The target is a (S)-ureidoglycine aminohydrolase cupin domain-containing protein from Pseudomonadota.

Target sequence: MTQIIVDHNPSEEKLKQLGVSSWSIWDCAPSKFPLNFDSATESAYVLEGEIHVTPQGGETVVIKAGDFVVFPKGLKSNWEVTKQLKKHYKHS

Starting antibody Fv, numbered sequentially along each chain: VH: QVQLKESGPGILQPSQTLSLTCSFSGFSFDEIPLGASWIRQPSGKGLEWLAHISQDDDTYYNPSLKSRLKISKDTSNNQVFLKITSVDTADTATYYCVQLYRNYWGQGTSVTVSS VL: DIVLTQSPGSLAVSLGQRATISCRASESLNDDGSDWLHWYQQKPGQPPKLLIYRASDRASGIPDRFSGSGSRTDFTLTINPVEADDVATYYCQQFDELPVTFGAGTKLEIK

Every structure and effect described here was predicted by computation rather than measured.

## Trial 1

Heavy-chain Leu34Ile was paired with heavy-chain Arg102Tyr. Leu34 had rested against target Trp26 and Phe33. Arg102 had lain against target Trp26 and Cys28, holding Asp27 through a salt bridge and a hydrogen bond to its backbone. When the pair was modeled, the complex was greatly destabilized, and the starting design stayed. No reliable binding arrangement emerged. Losing the salt bridge was a plausible cause, though neither replacement was tested alone.

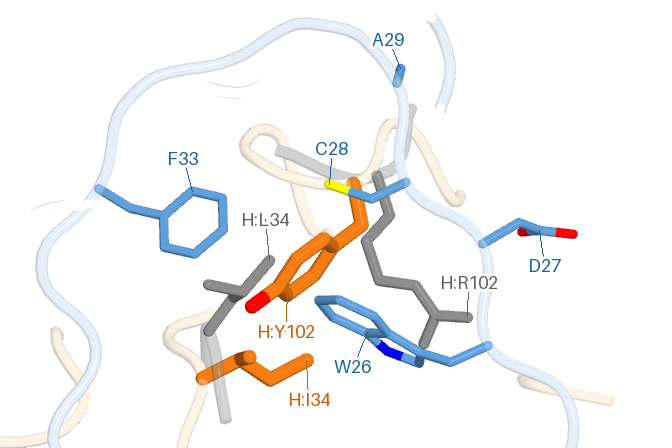
Heavy-chain Arg102Tyr and Leu34Ile near target Trp26, Asp27 and Phe33, with old side chains gray, new ones orange and target residues blue. Here and below, any dashes link polar atoms that lie close in one sampled model; a bond that most other predictions lack is treated as absent in the text.

## Trial 2

Heavy-chain Glu31Tyr changed a residue touching target Tyr89, while light-chain Asp31His changed one that formed a salt bridge with target Lys32 near Glu80. Put simply, the binder was predicted to stick far less tightly. It could not be placed with confidence, so added bulk and lost charge both remained possible explanations.

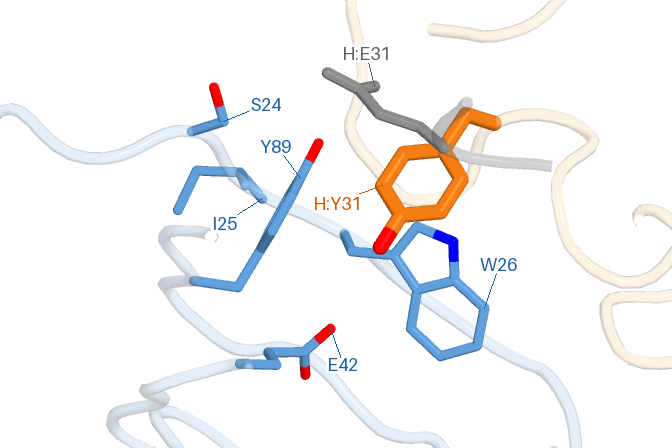
Heavy-chain Glu31Tyr, laid onto the earlier design's pose, near target Trp26, Glu42 and Tyr89.

## Trial 3

Heavy-chain Asp30Asn altered a residue that only grazed target His91, and heavy-chain Arg102Met removed the charged partner of target Asp27. The variant's predicted grip was far looser than before, with no dependable pose. Methionine is long and flexible but cannot form a salt bridge, which suggested that length alone was insufficient here.

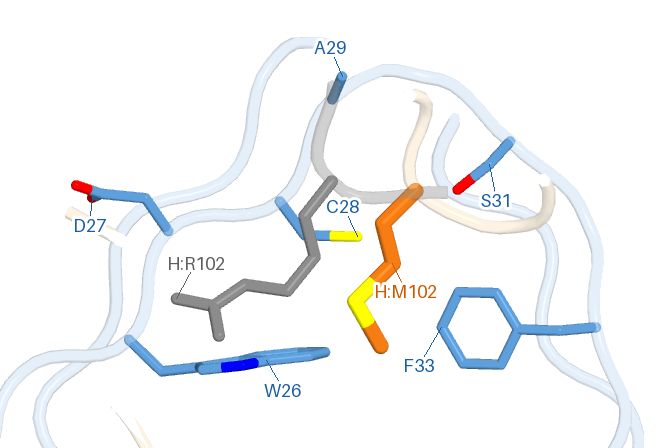
Heavy-chain Arg102Met near target Trp26, Asp27 and Cys28.

## Trial 4

Light-chain Asp31Leu and Phe95Leu changed the residues that paired with target Lys32 and leaned on target Ser31, respectively. After these replacements, the binder was expected to bind about as before, and they were not kept. Leu95 still met target Ser31, Leu31 made no lasting contact, and heavy-chain Ile32 now reached target Trp26. That contact, or relief from repulsion by target Glu80, may have offset the lost salt bridge.

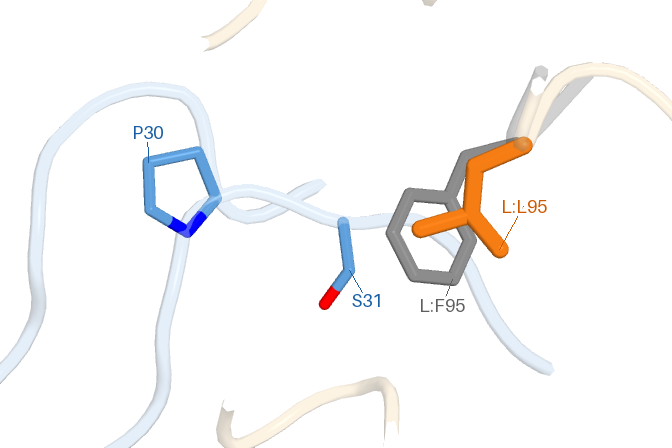
Light-chain Phe95Leu beside target Pro30 and Ser31.

## Trial 5

Light-chain Phe95Leu, beside target Ser31, was next combined with light-chain Asp96Leu. Asp96 had held target Lys32 through a salt bridge and a backbone hydrogen bond. When this pair was modeled, the complex was destabilized. Leu95 kept its contact, but Leu96 let go of the target, while light-chain Trp36 and Arg54 gained contact with target Pro30. Since Leu95 had been tolerated in trial 4, losing Asp96 was the likelier cause.

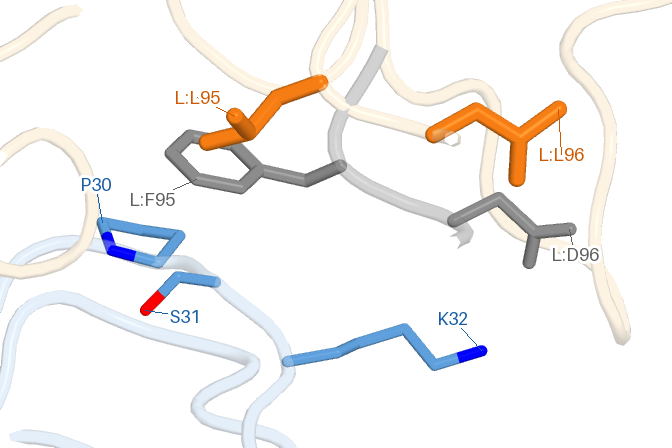
Light-chain Phe95Leu and Asp96Leu near target Pro30, Ser31 and Lys32.

## Trial 6

Heavy-chain Tyr101Arg came with light-chain Tyr53Arg. Tyr101 had made backbone hydrogen bonds with target Ala29 and Ser31 and nestled against Ser31 and Phe33, while Tyr53 had covered target Pro30. In short, the binder was predicted to stick much less tightly. No convincing complex formed, perhaps because flexible, charged side chains were poor substitutes for rings against proline and phenylalanine.

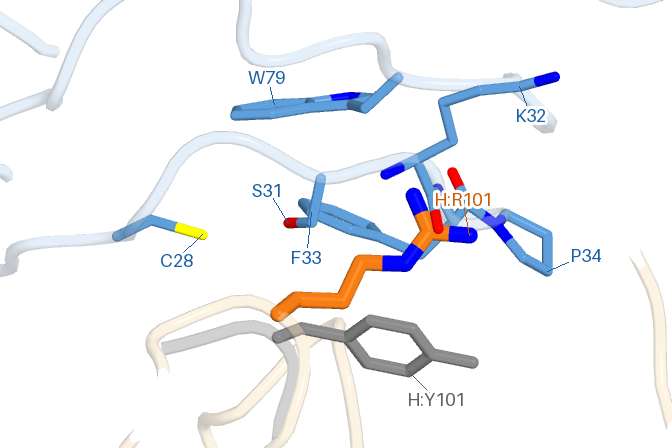
Heavy-chain Tyr101Arg, overlaid on the earlier pose, near target Ser31, Lys32 and Phe33.

## Trial 7

Heavy-chain Leu34Asn put a polar group where leucine had touched target Trp26 and Phe33, and heavy-chain Arg102Tyr again removed the partner of target Asp27. This variant's computed grip was far looser, and its position was uncertain. The resemblance to trial 1 pointed toward the shared loss of arginine, although asparagine may also have suited the aromatic patch poorly.

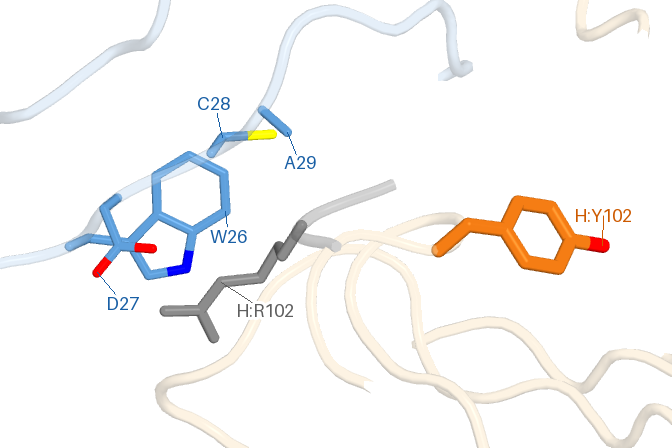
Heavy-chain Arg102Tyr, overlaid on the earlier pose, near target Trp26, Asp27 and Cys28.

## Trial 8

Heavy-chain Arg102Val shortened the side chain that met target Trp26, Asp27 and Cys28. Light-chain His38Val changed a framework residue hydrogen-bonded to the backbone of target Pro30. Afterward, the binder was expected to bind far more loosely, so the starting design remained the best design so far. No trustworthy pose was found, plausibly because valine's side chain could supply none of those polar interactions.

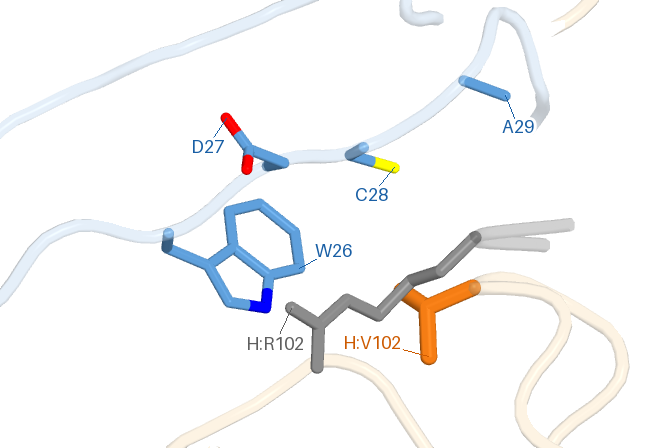
Heavy-chain Arg102Val near target Trp26, Asp27 and Cys28.

## Trial 9

Heavy-chain Ile32Tyr, in CDR-H1, and light-chain Ala59Phe, in the framework, enlarged residues that had no consistent target contact. When they were modeled, the complex was stabilized, and this became the best design so far.

Tyr32 fitted against target Trp26, Leu35, Glu42, Lys87 and Tyr89, hydrogen-bonding to Glu42 and Lys87. Phe59 reached target Gln84. A ring tipped with a hydroxyl can serve both nonpolar and charged neighbors, which may explain tyrosine's fit, but either replacement could have supplied the gain.

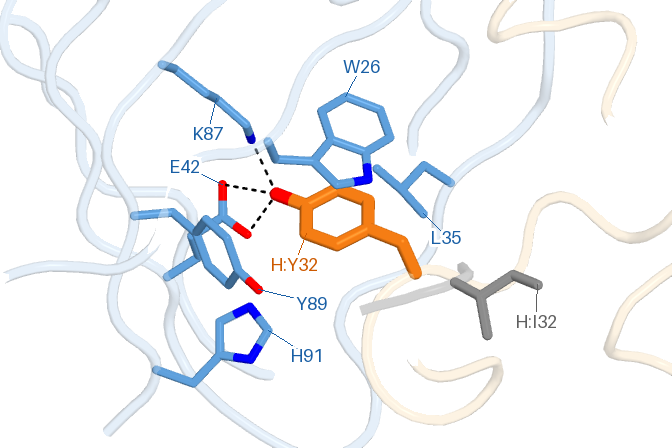
Heavy-chain Ile32Tyr among target Trp26, Leu35, Glu42, Lys87 and Tyr89.

## Trial 10

Light-chain Asp31Glu lengthened a partner of target Lys32. Light-chain Arg54Tyr changed a residue that lay against target Thr82 and hydrogen-bonded to its backbone. Put simply, the pair was predicted to make the binder stick far less tightly than the best design so far. With no reliable pose, the cause was unclear, though a rigid ring may have failed to reproduce arginine's reach.

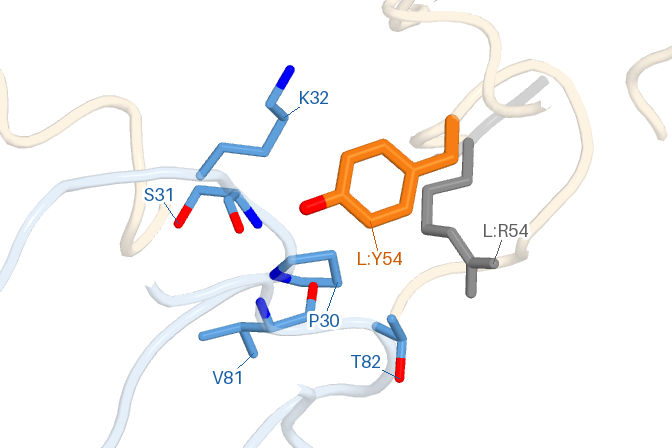
Light-chain Arg54Tyr, overlaid on the earlier pose, near target Pro30, Val81 and Thr82.

## Trial 11

Heavy-chain Tyr32Glu exchanged the new tyrosine, with its contacts to target Glu42, Lys87 and their neighbors. Heavy-chain Thr59Lys changed a CDR-H2 residue with no regular contact. The variant's predicted grip was tighter than before, and both replacements were carried forward.

Glu32 hydrogen-bonded to target Trp26, heavy-chain Pro33 regained contact with that tryptophan, and Lys59 made no persistent contact. The smaller glutamate may have let the loop settle better, but the contacts did not fully explain the gain, and Lys59 may have contributed.

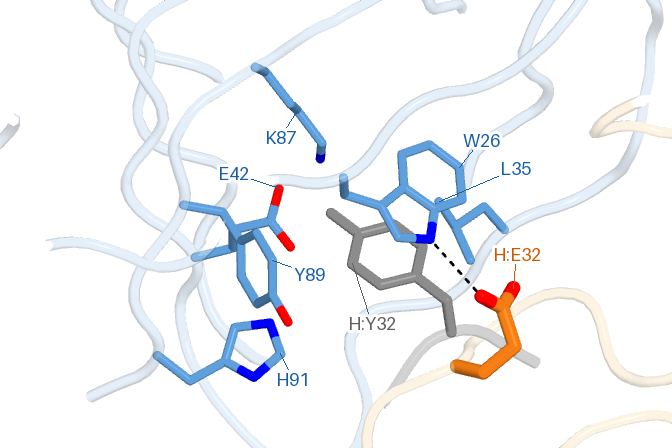
Heavy-chain Tyr32Glu near target Trp26, Glu42 and Lys87.

## Trial 12

Heavy-chain Ala36Gly and Leu100Ile altered CDR-H1 and CDR-H3 residues that did not steadily touch the target. After these replacements, the binder was expected to bind tighter, and it became the best design so far. Neither new residue engaged the target, but neighboring heavy-chain Tyr101 added contact with target Lys32. The benefit was probably indirect, through the way the loops were supported.

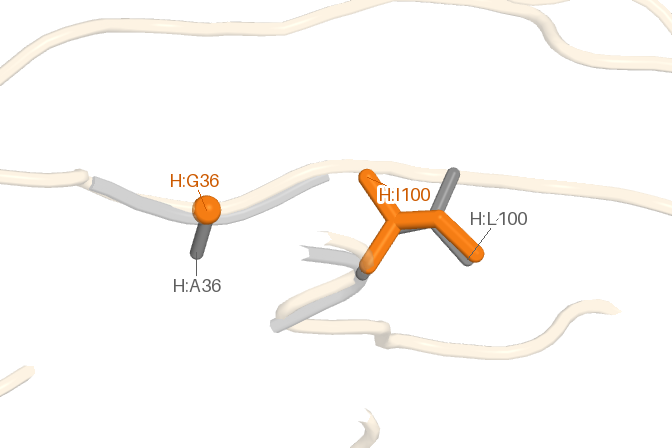
Heavy-chain Ala36Gly and Leu100Ile, with no target residue close enough to be drawn.

## Trial 13

Heavy-chain Leu34Phe enlarged the residue against target Trp26 and Phe33, and light-chain Tyr53Lys removed the ring against target Pro30. The predicted consequence for complex formation was a large loss. The binder found no well-defined placement. Crowding at the aromatic patch was one possible reason, and putting a charge beside the proline, as in trial 6, was another.

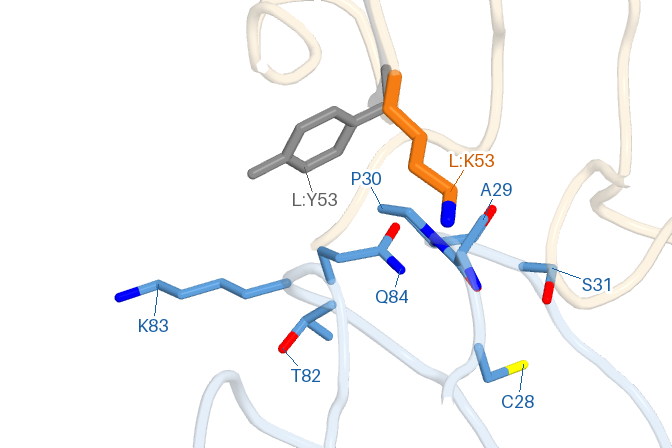
Light-chain Tyr53Lys, overlaid on the earlier pose, near target Pro30, Thr82 and Lys83.

## Trial 14

Heavy-chain Arg102Tyr, at the salt bridge to target Asp27, was paired with light-chain Phe95Ser, at the contact with target Ser31. When these were modeled, the complex was strongly destabilized and had no credible pose. The gains made elsewhere apparently could not compensate for losing both the arginine and the phenylalanine.

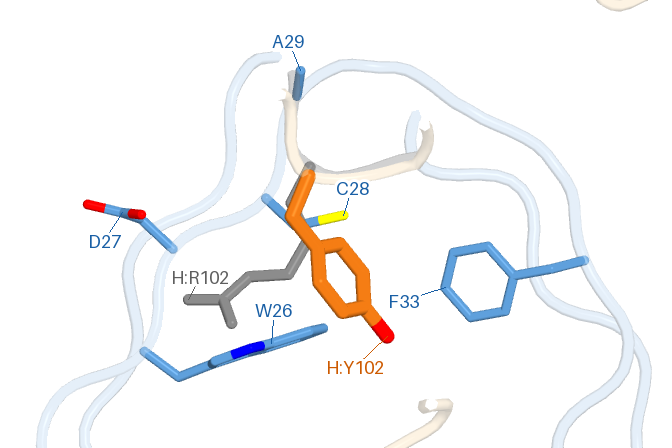
Heavy-chain Arg102Tyr near target Trp26, Asp27 and Phe33.

## Trial 15

Light-chain Phe95Leu and Asp96Leu, at the contacts with target Ser31 and Lys32, were tried again on the best design so far. This time the binder was predicted to stick about as before, and the pair was not kept. Leu95 still lay against target Ser31, while Leu96 only brushed Lys32. The same pair had been harmful in trial 5, so the intervening replacements may have reduced reliance on this salt bridge.

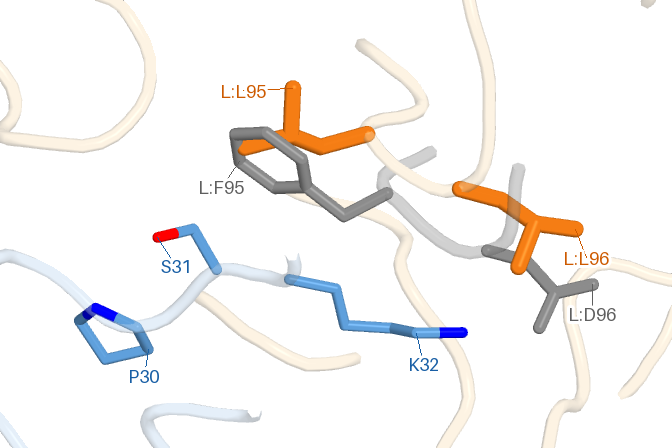
Light-chain Phe95Leu and Asp96Leu beside target Pro30, Ser31 and Lys32.

## Trial 16

Heavy-chain Glu32Tyr restored tyrosine where glutamate had hydrogen-bonded to target Trp26, and light-chain Phe95Asn put a polar residue at the contact with target Ser31. The variant's predicted grip was looser than before, and it was set aside.

Tyr32 again touched target Trp26, Leu35 and Tyr89 and hydrogen-bonded to Glu42 and Lys87. Asn95 met target Ser31 and hydrogen-bonded to the Lys32 backbone, while heavy-chain Glu31 and Gln55 gained contacts with target His91 and Asn36, respectively. However, heavy-chain Pro33 lost target Trp26 and Leu35, and heavy-chain Leu34 lost Trp26 too. That nonpolar packing may have been worth more than the additions, though neither replacement could be blamed alone.

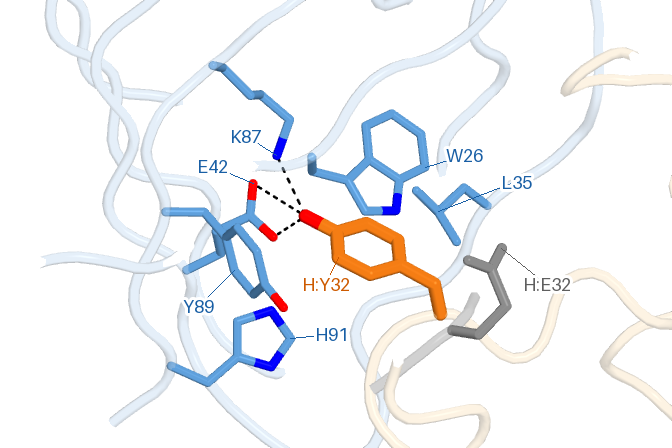
Heavy-chain Glu32Tyr among target Trp26, Leu35, Glu42, Lys87 and Tyr89.

## What the predictions favor

The overall best design came from trial 12 and was predicted, with a confidently modeled interface, to bind far better than the start. It carried heavy-chain Ile32Glu, Ala36Gly, Thr59Lys and Leu100Ile, plus light-chain Ala59Phe.

Final sequence: VH: QVQLKESGPGILQPSQTLSLTCSFSGFSFDEEPLGGSWIRQPSGKGLEWLAHISQDDDKYYNPSLKSRLKISKDTSNNQVFLKITSVDTADTATYYCVQIYRNYWGQGTSVTVSS VL: DIVLTQSPGSLAVSLGQRATISCRASESLNDDGSDWLHWYQQKPGQPPKLLIYRASDRFSGIPDRFSGSGSRTDFTLTINPVEADDVATYYCQQFDELPVTFGAGTKLEIK

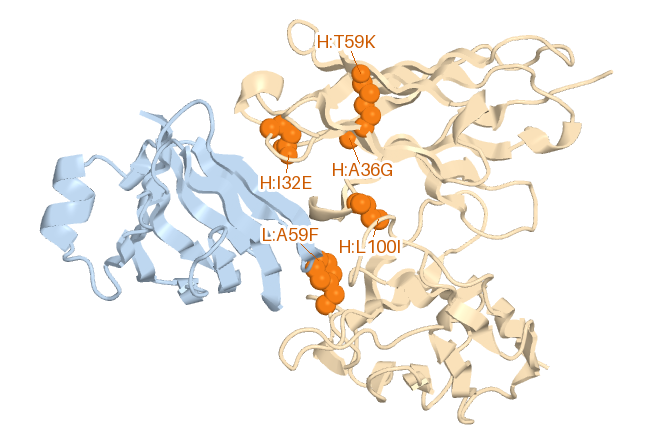
The whole final complex, with the target pale blue, the binder pale orange and side chains that differ from the start as orange spheres.

The predictions favor a binder built around the target stretch from Trp26 to Phe33. On the heavy chain, that means a positively charged Arg102 for target Asp27, an aromatic Tyr101 along target Ser31 and Phe33, and compact, nonpolar Pro33 and Leu34 against target Trp26. Glutamate at heavy-chain position 32 appears preferable to tyrosine, with Gly36, Lys59 and Ile100 as possible indirect support.

On the light chain, they favor rings at Tyr53 and Phe59 for target Pro30 and Gln84, and hydrogen-bonding side chains at His38 and Arg54 for the backbone of target Pro30 and Thr82. Light-chain position 95 appears to accept leucine, and the acidic partners of target Lys32 seem dispensable in some settings.

Because all replacements came in pairs, these preferences remain inferences. The predictions argue most consistently against removing heavy-chain Arg102, and also against trading the contacting tyrosines for positive charges or gaining hydrogen bonds at the expense of packing around target Trp26.